The target is a DUF736 domain-containing protein from Alphaproteobacteria. Its binding site is a patch of strands and loops rich in acidic residues, and the binder is a nanobody.

Target sequence: MATIGTFSQKEGKWTGTIRTMTINVKAQMVPVAEPVEDGPAFRIFAGGAELGAAWREESKDGETPYLAVKLDDPGFDKPIRAAFFEKEEDGSGVLVWNRQKLN

Starting nanobody: DVQLVESGGGLVQPGGSLRLSCAASGFTLRRFSMGWFRQAPGKEREFIGTIYGGNDQTWYAVSEKGRFTISRDNSKNTLYLQMNSLRPEDTAVYYCARIRIISGRRSVAYWGQGTLVTVSS

Residues are numbered sequentially along each chain, not by an antibody scheme. Every structure and binding outcome here comes from prediction, and none from measurement.

At the start, the binder's CDR1 reaches target E63, P65, E86 and E88, and its CDR2 meets target V32, P35 and R56. CDR3 runs along target R56 to E58 and touches the loops nearby. Each trial alters the best design so far, called the incumbent.

Suppose R98→S is introduced in CDR3, where the arginine forms a salt bridge with target E63 and a hydrogen bond to the backbone of target G62. What happens to binding? It probably weakens. The variant cannot be placed confidently on the target, perhaps because serine has neither the reach nor the charge to hold that loop.

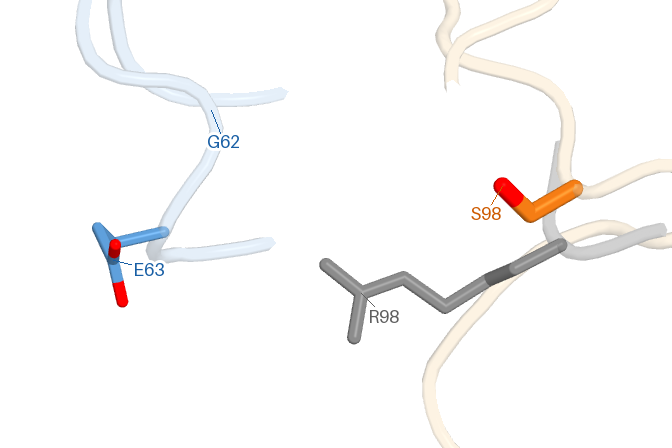
R98→S beside target G62 and E63, with the old side chain gray, the new one orange and target residues blue. Only one of the repeated predictions is pictured each time, with dashes for its possible hydrogen bonds; some don't hold up in repeat predictions, and the text doesn't count them.

What is the outcome of I101→Y, at a CDR3 position that rests against target R56 and pairs backbones with target E58? A predicted improvement, making this the incumbent. Both contacts persist, while binder G104 gains a backbone hydrogen bond with target R56 and binder N55 loses its bond to that residue. The flat ring may offer the arginine a better packing surface.

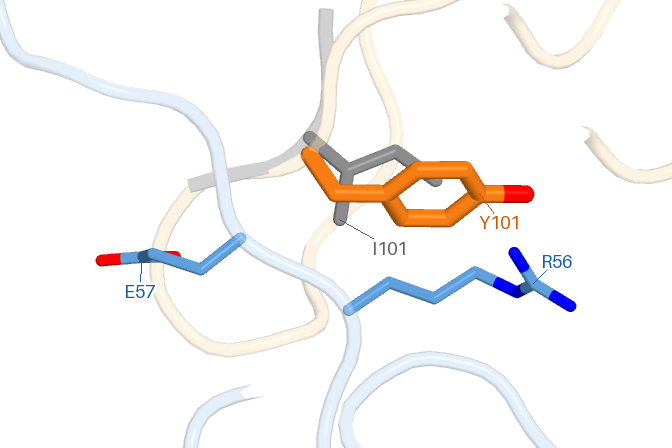
I101→Y with target R56 and E57.

Should I102→R, replacing a CDR3 residue that only grazes target E57, bind worse than the incumbent? No, it is predicted to bind better, and the change is kept alongside Y101. The arginine hydrogen-bonds to the backbone of target E58 and S59, and binder R100 gains a salt bridge with target E58. A long hydrogen-bond donor seems to use backbone oxygens that isoleucine cannot.

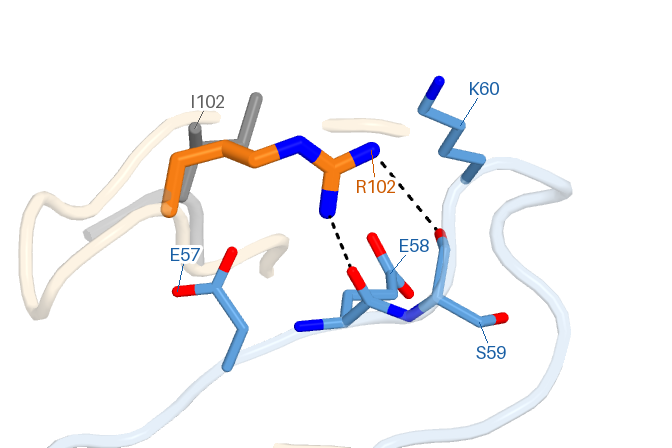
I102→R with target E57, E58, S59 and K60.

Suppose R100→L replaces that CDR3 arginine, which both lies against target E58 and pairs with its charge. How does binding respond? It likely weakens greatly. Leucine preserves the packing but cannot form the salt bridge, suggesting that bulk alone is not enough here.

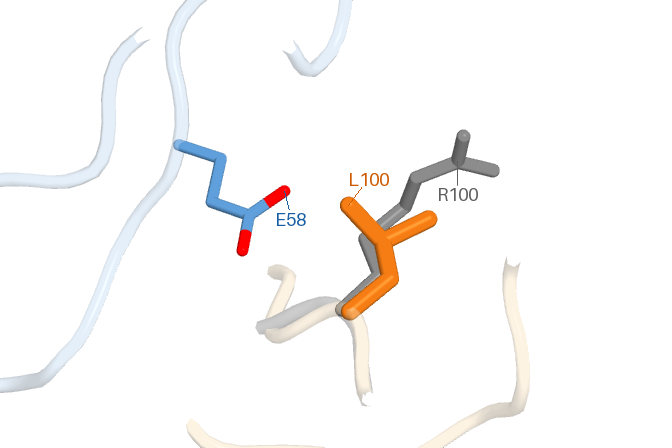
R100→L with target E58.

What comes of Y101→I, removing the tyrosine that sits against target R56 and pairs backbones with target E58? A predicted reduction, so tyrosine stays. Isoleucine retains both contacts, but neighboring ones rearrange, and binder R100 loses its salt bridge. This agrees with the earlier preference for the ring.

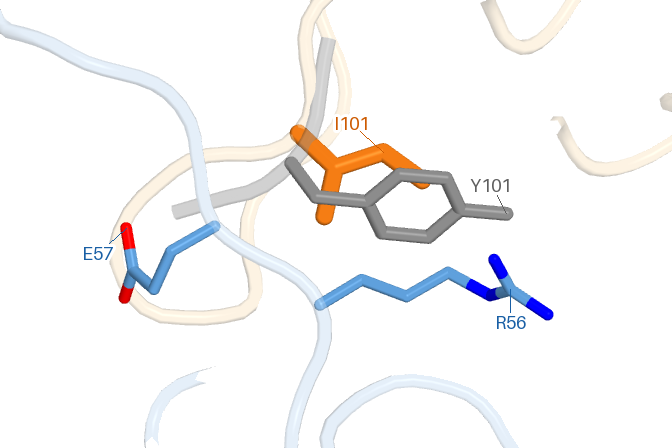
Y101→I with target R56 and E57.

Binder R102 bonds to the backbone of target E58 and S59. Should R102→V bind worse than the incumbent? Yes, according to the prediction. Valine merely brushes target E57, as isoleucine did, and neither side chain can donate a hydrogen bond, which probably explains why both trail arginine.

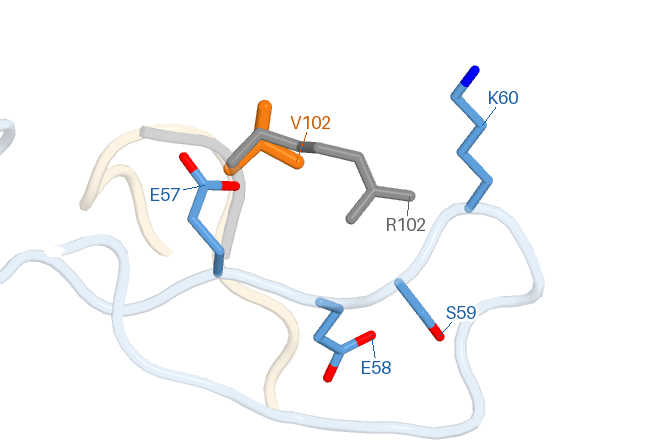
R102→V with target E57, E58, S59 and K60.

Suppose R100→F puts a ring in place of the binder's salt bridge partner for target E58. What happens? Predicted binding falls sharply, and no reliable pose emerges. Like leucine, phenylalanine is nonpolar and presumably a poor match for the carboxylate.

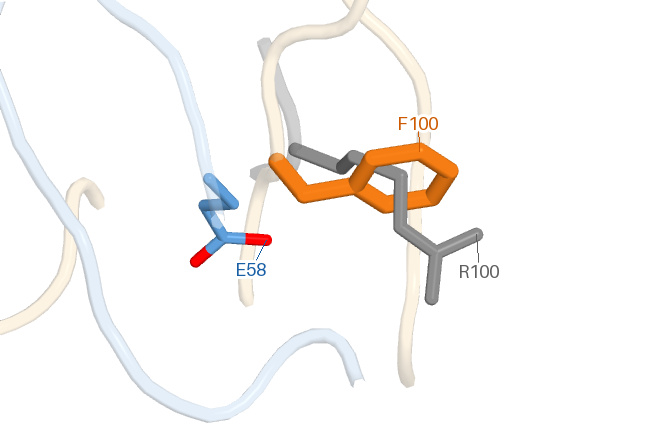
R100→F with target E58.

What is the effect of R30→S in CDR1, where the arginine forms a salt bridge with target E86? A reduction in predicted binding. Serine finds no lasting contact, so this charge pair appears to contribute even though it lies outside CDR3.

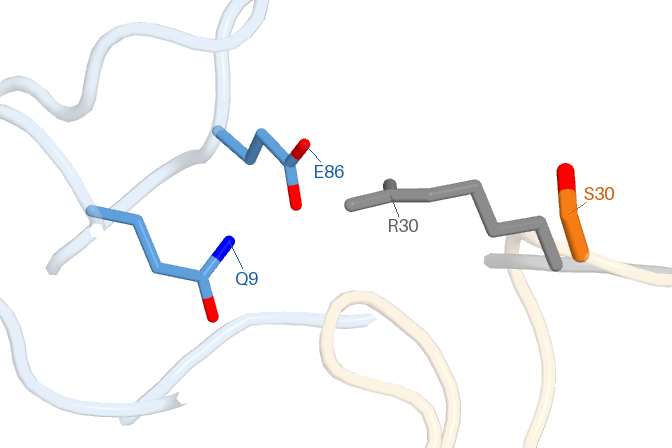
R30→S with target Q9 and E86.

Should Y101→R bind worse than the incumbent, whose tyrosine meets target R56 and the backbone of target E58? Yes, it is expected to be much worse. Arginine keeps those contacts and adds a salt bridge to target D38, but binder R100, R102 and G104 each lose an interaction. Placing a positive charge against target R56 may cost more than the new bridge returns.

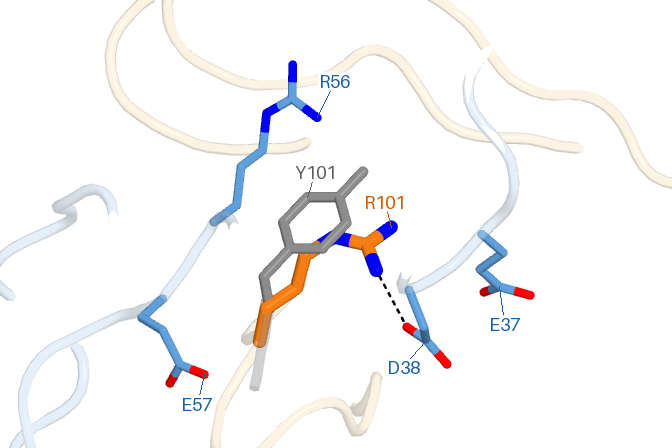
Y101→R with target E37, D38, R56 and E57.

Suppose R30→K, Y52→N and G53→L arrive together. Binder R30 pairs with target E86, while in CDR2, Y52 lies against target P35 and R56, and the G53 backbone bonds to that same arginine. What happens to binding? It probably weakens a great deal. Leucine adds packing on target P65, but lysine loses the E86 bridge and asparagine loses the P35 contact. Those losses may outweigh the gain, though no single change can be blamed.

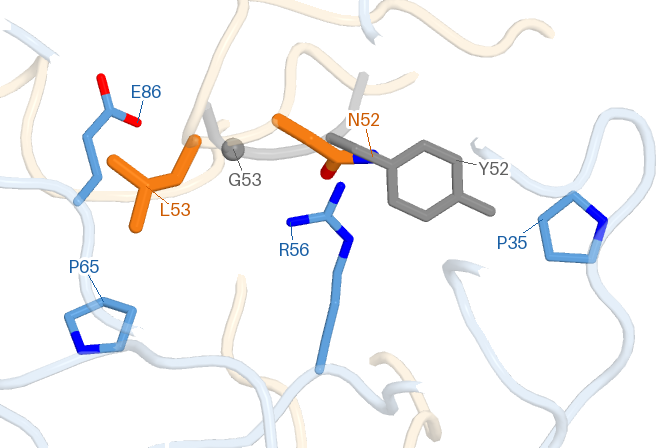
G53→L and Y52→N with target P35, R56, P65 and E86.

What follows from W59→F, at a CDR2 position that skims target E34 and P35? No meaningful shift in predicted binding, and the incumbent stays. Phenylalanine makes no consistent contact, while binder R105 gains a salt bridge to target E37 and binder Y52 slips off target P35. The position seems peripheral.

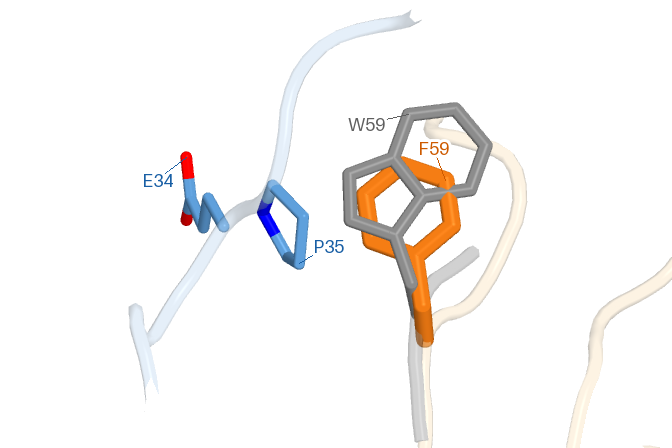
W59→F with target E34 and P35.

In CDR3, G104 forms backbone hydrogen bonds with target D38 and R56. Should G104→Q bind worse? Yes, that is the prediction. Glutamine settles against target W55 and bonds through its backbone to target E57, but the glycine's bonds vanish, as does the salt bridge from binder R100. The new contacts apparently fail to repay those losses.

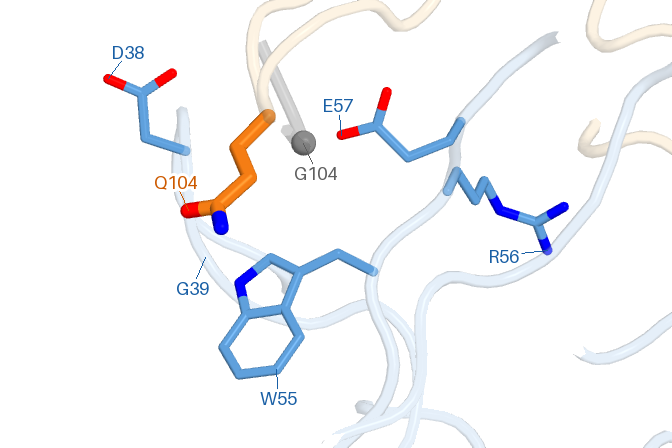
G104→Q with target D38, W55, R56 and E57.

Suppose R98→T removes the binder arginine that bonds to the backbone of target G62. How does binding fare? It likely becomes far weaker, and the pose is uncertain. Threonine, like serine, may simply be too short to reach the loop.

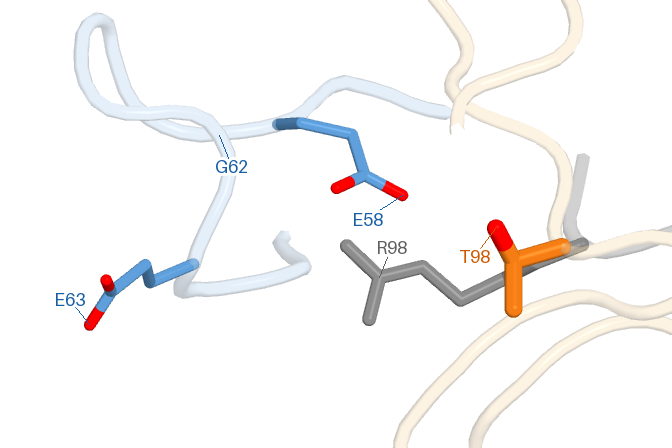
R98→T with target E58, G62 and E63.

Binder Q57 in CDR2 bonds to the backbone of target V32, binder R100 pairs with target E58, and binder G104 bonds to target D38 and R56. What is the outcome of combining Q57→M, R100→N and G104→D? A large predicted reduction, with no dependable pose. Removing a positive charge and adding a negative one plausibly suits this acidic site badly, but the effects cannot be separated.

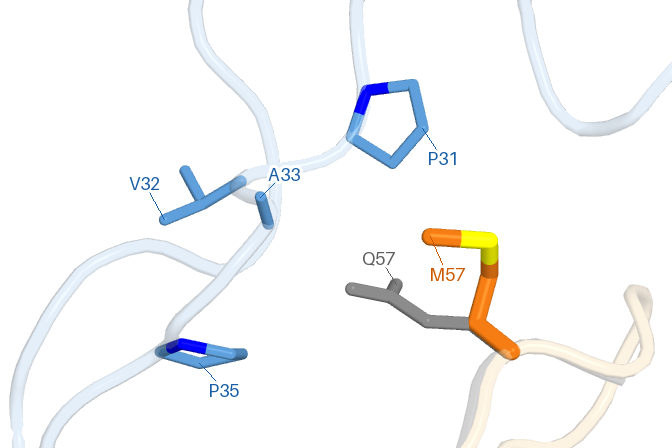
Q57→M, with the variant laid onto the earlier design's pose, beside target P31, V32, A33 and P35.

Should S33→D, R100→N and G104→R together bind worse than the incumbent? In CDR1, S33 lightly touches target R56, while the other two positions hold target E58, D38 and R56. The prediction is yes, by a wide margin. The complex is too uncertain to read contacts from, though the result fits the earlier cost of replacing binder R100.

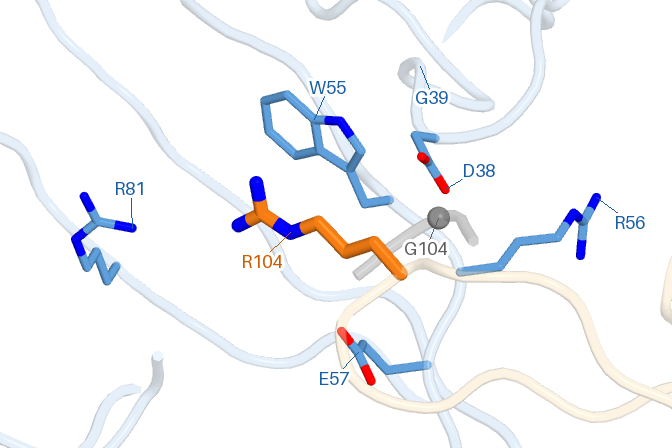
G104→R with target D38, W55, R56, E57 and R81.

Suppose S33→Y, R100→Y and R102→Y replace residues that respectively graze target R56, pair with target E58 and bond to the target backbone at E58 and S59. What happens? Binding probably drops steeply, and no trustworthy pose appears. Losing two arginines that each mattered alone could account for it.

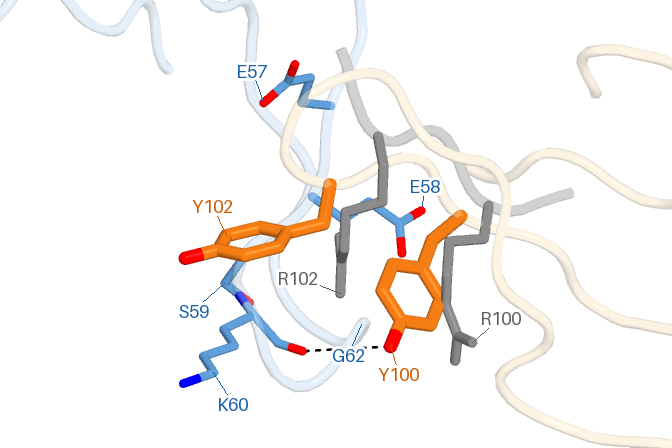
R102→Y and R100→Y with target E57, E58, S59, K60 and G62.

Binder R98 holds target G62, binder Y101 meets target R56 and E58, and R105 in CDR3 just reaches target E37 and D38. What results from R98→N, Y101→R and R105→I? A large fall in predicted binding, without a settled pose. The trial repeats one unfavorable change and shortens binder residue 98 again, so it says little about position 105.

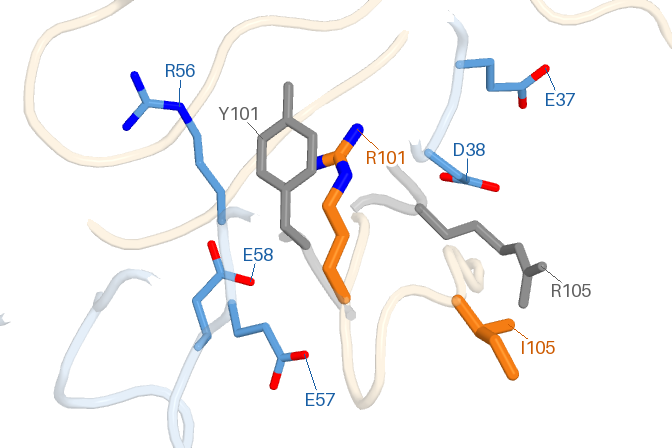
Y101→R and R105→I with target E37, D38, R56, E57 and E58.

In CDR2, T58 has no stable target contact, while binder Y101 meets target R56 and E58, and binder G104 bonds to target D38 and R56. Should T58→K, Y101→I and G104→R together bind worse? No, they are predicted to bind better, and the variant becomes the incumbent. Binder R104 trades the glycine's backbone bonds for packing against target D38 and W55. Binder I101 adds a hydrogen bond to target E58, and binder K58 skims target A33 to P35. Binder Y52, N55 and Q57 gain contacts, although R100 loses its salt bridge. Extra positive charge near acidic loops may help, but no change can be credited alone.

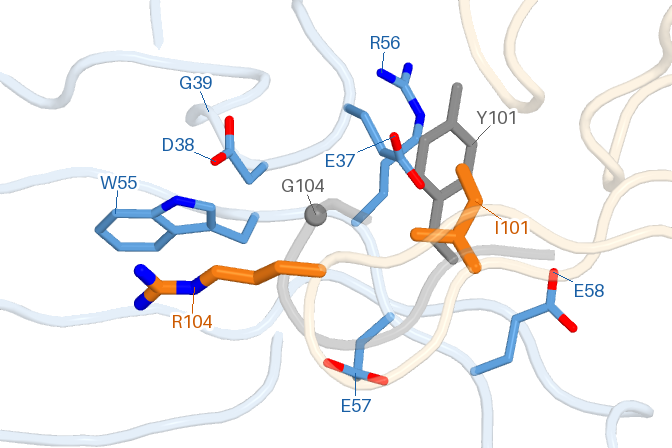
G104→R and Y101→I with target D38, W55, R56, E57 and E58.

Suppose R105→H replaces the binder arginine that now only brushes target E37. What happens to binding? It likely weakens severely, so arginine stays. Histidine holds no steady contact. Binder R106 gains a salt bridge to target E37, but binder Y52 and Q57 lose contact with target P35 and P31 respectively. The arginine's faint contact does not explain so large an effect, and longer-range attraction may be involved.

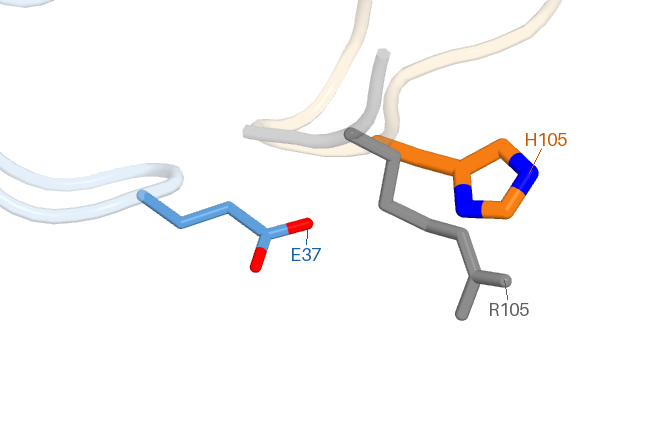
R105→H with target E37.

The best design overall differs from the start by T58→K, I102→R and G104→R, with position 101 back at isoleucine. It is predicted to bind far better than the starting nanobody, and its interface is modelled with confidence.

Final nanobody: DVQLVESGGGLVQPGGSLRLSCAASGFTLRRFSMGWFRQAPGKEREFIGTIYGGNDQKWYAVSEKGRFTISRDNSKNTLYLQMNSLRPEDTAVYYCARIRIRSRRRSVAYWGQGTLVTVSS

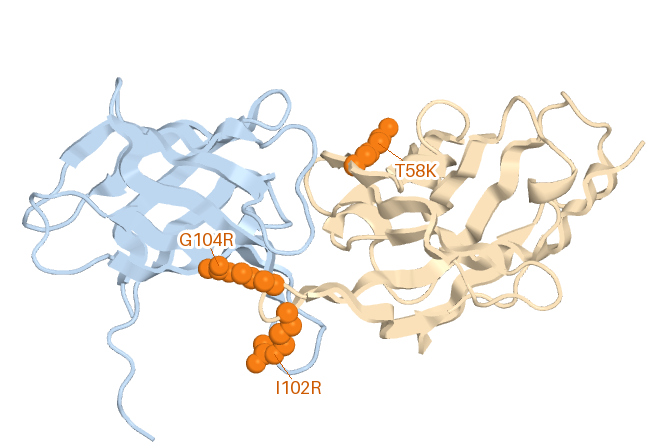
The whole final complex, with the target pale blue, the binder pale orange and side chains that differ from the start as orange spheres.

Against this target, the predictions favor an arginine-rich CDR3 whose backbone pairs with target E58. Binder R98 holds target G62 and E63, and binder R100 and R102 engage target E58 to K60. Arginine is also preferred to histidine at binder position 105, despite little direct contact. Outside CDR3, the favored design keeps R30 paired with target E86, and Y52 and Q57 around target P35 and R56, while binder position 59 tolerates either tryptophan or phenylalanine.

Positive charge still has to be in a suitable place. Binder position 101 faces target R56 and favors an uncharged packing residue, with tyrosine ahead of isoleucine when changed alone. Binder K58 and R104 are supported only together with I101, and their pairing with Y101 is untested. The predictions argue against arginine at binder position 101, glutamine alone at 104, short side chains at 30 or 98, and nonpolar replacements at 100 or 102.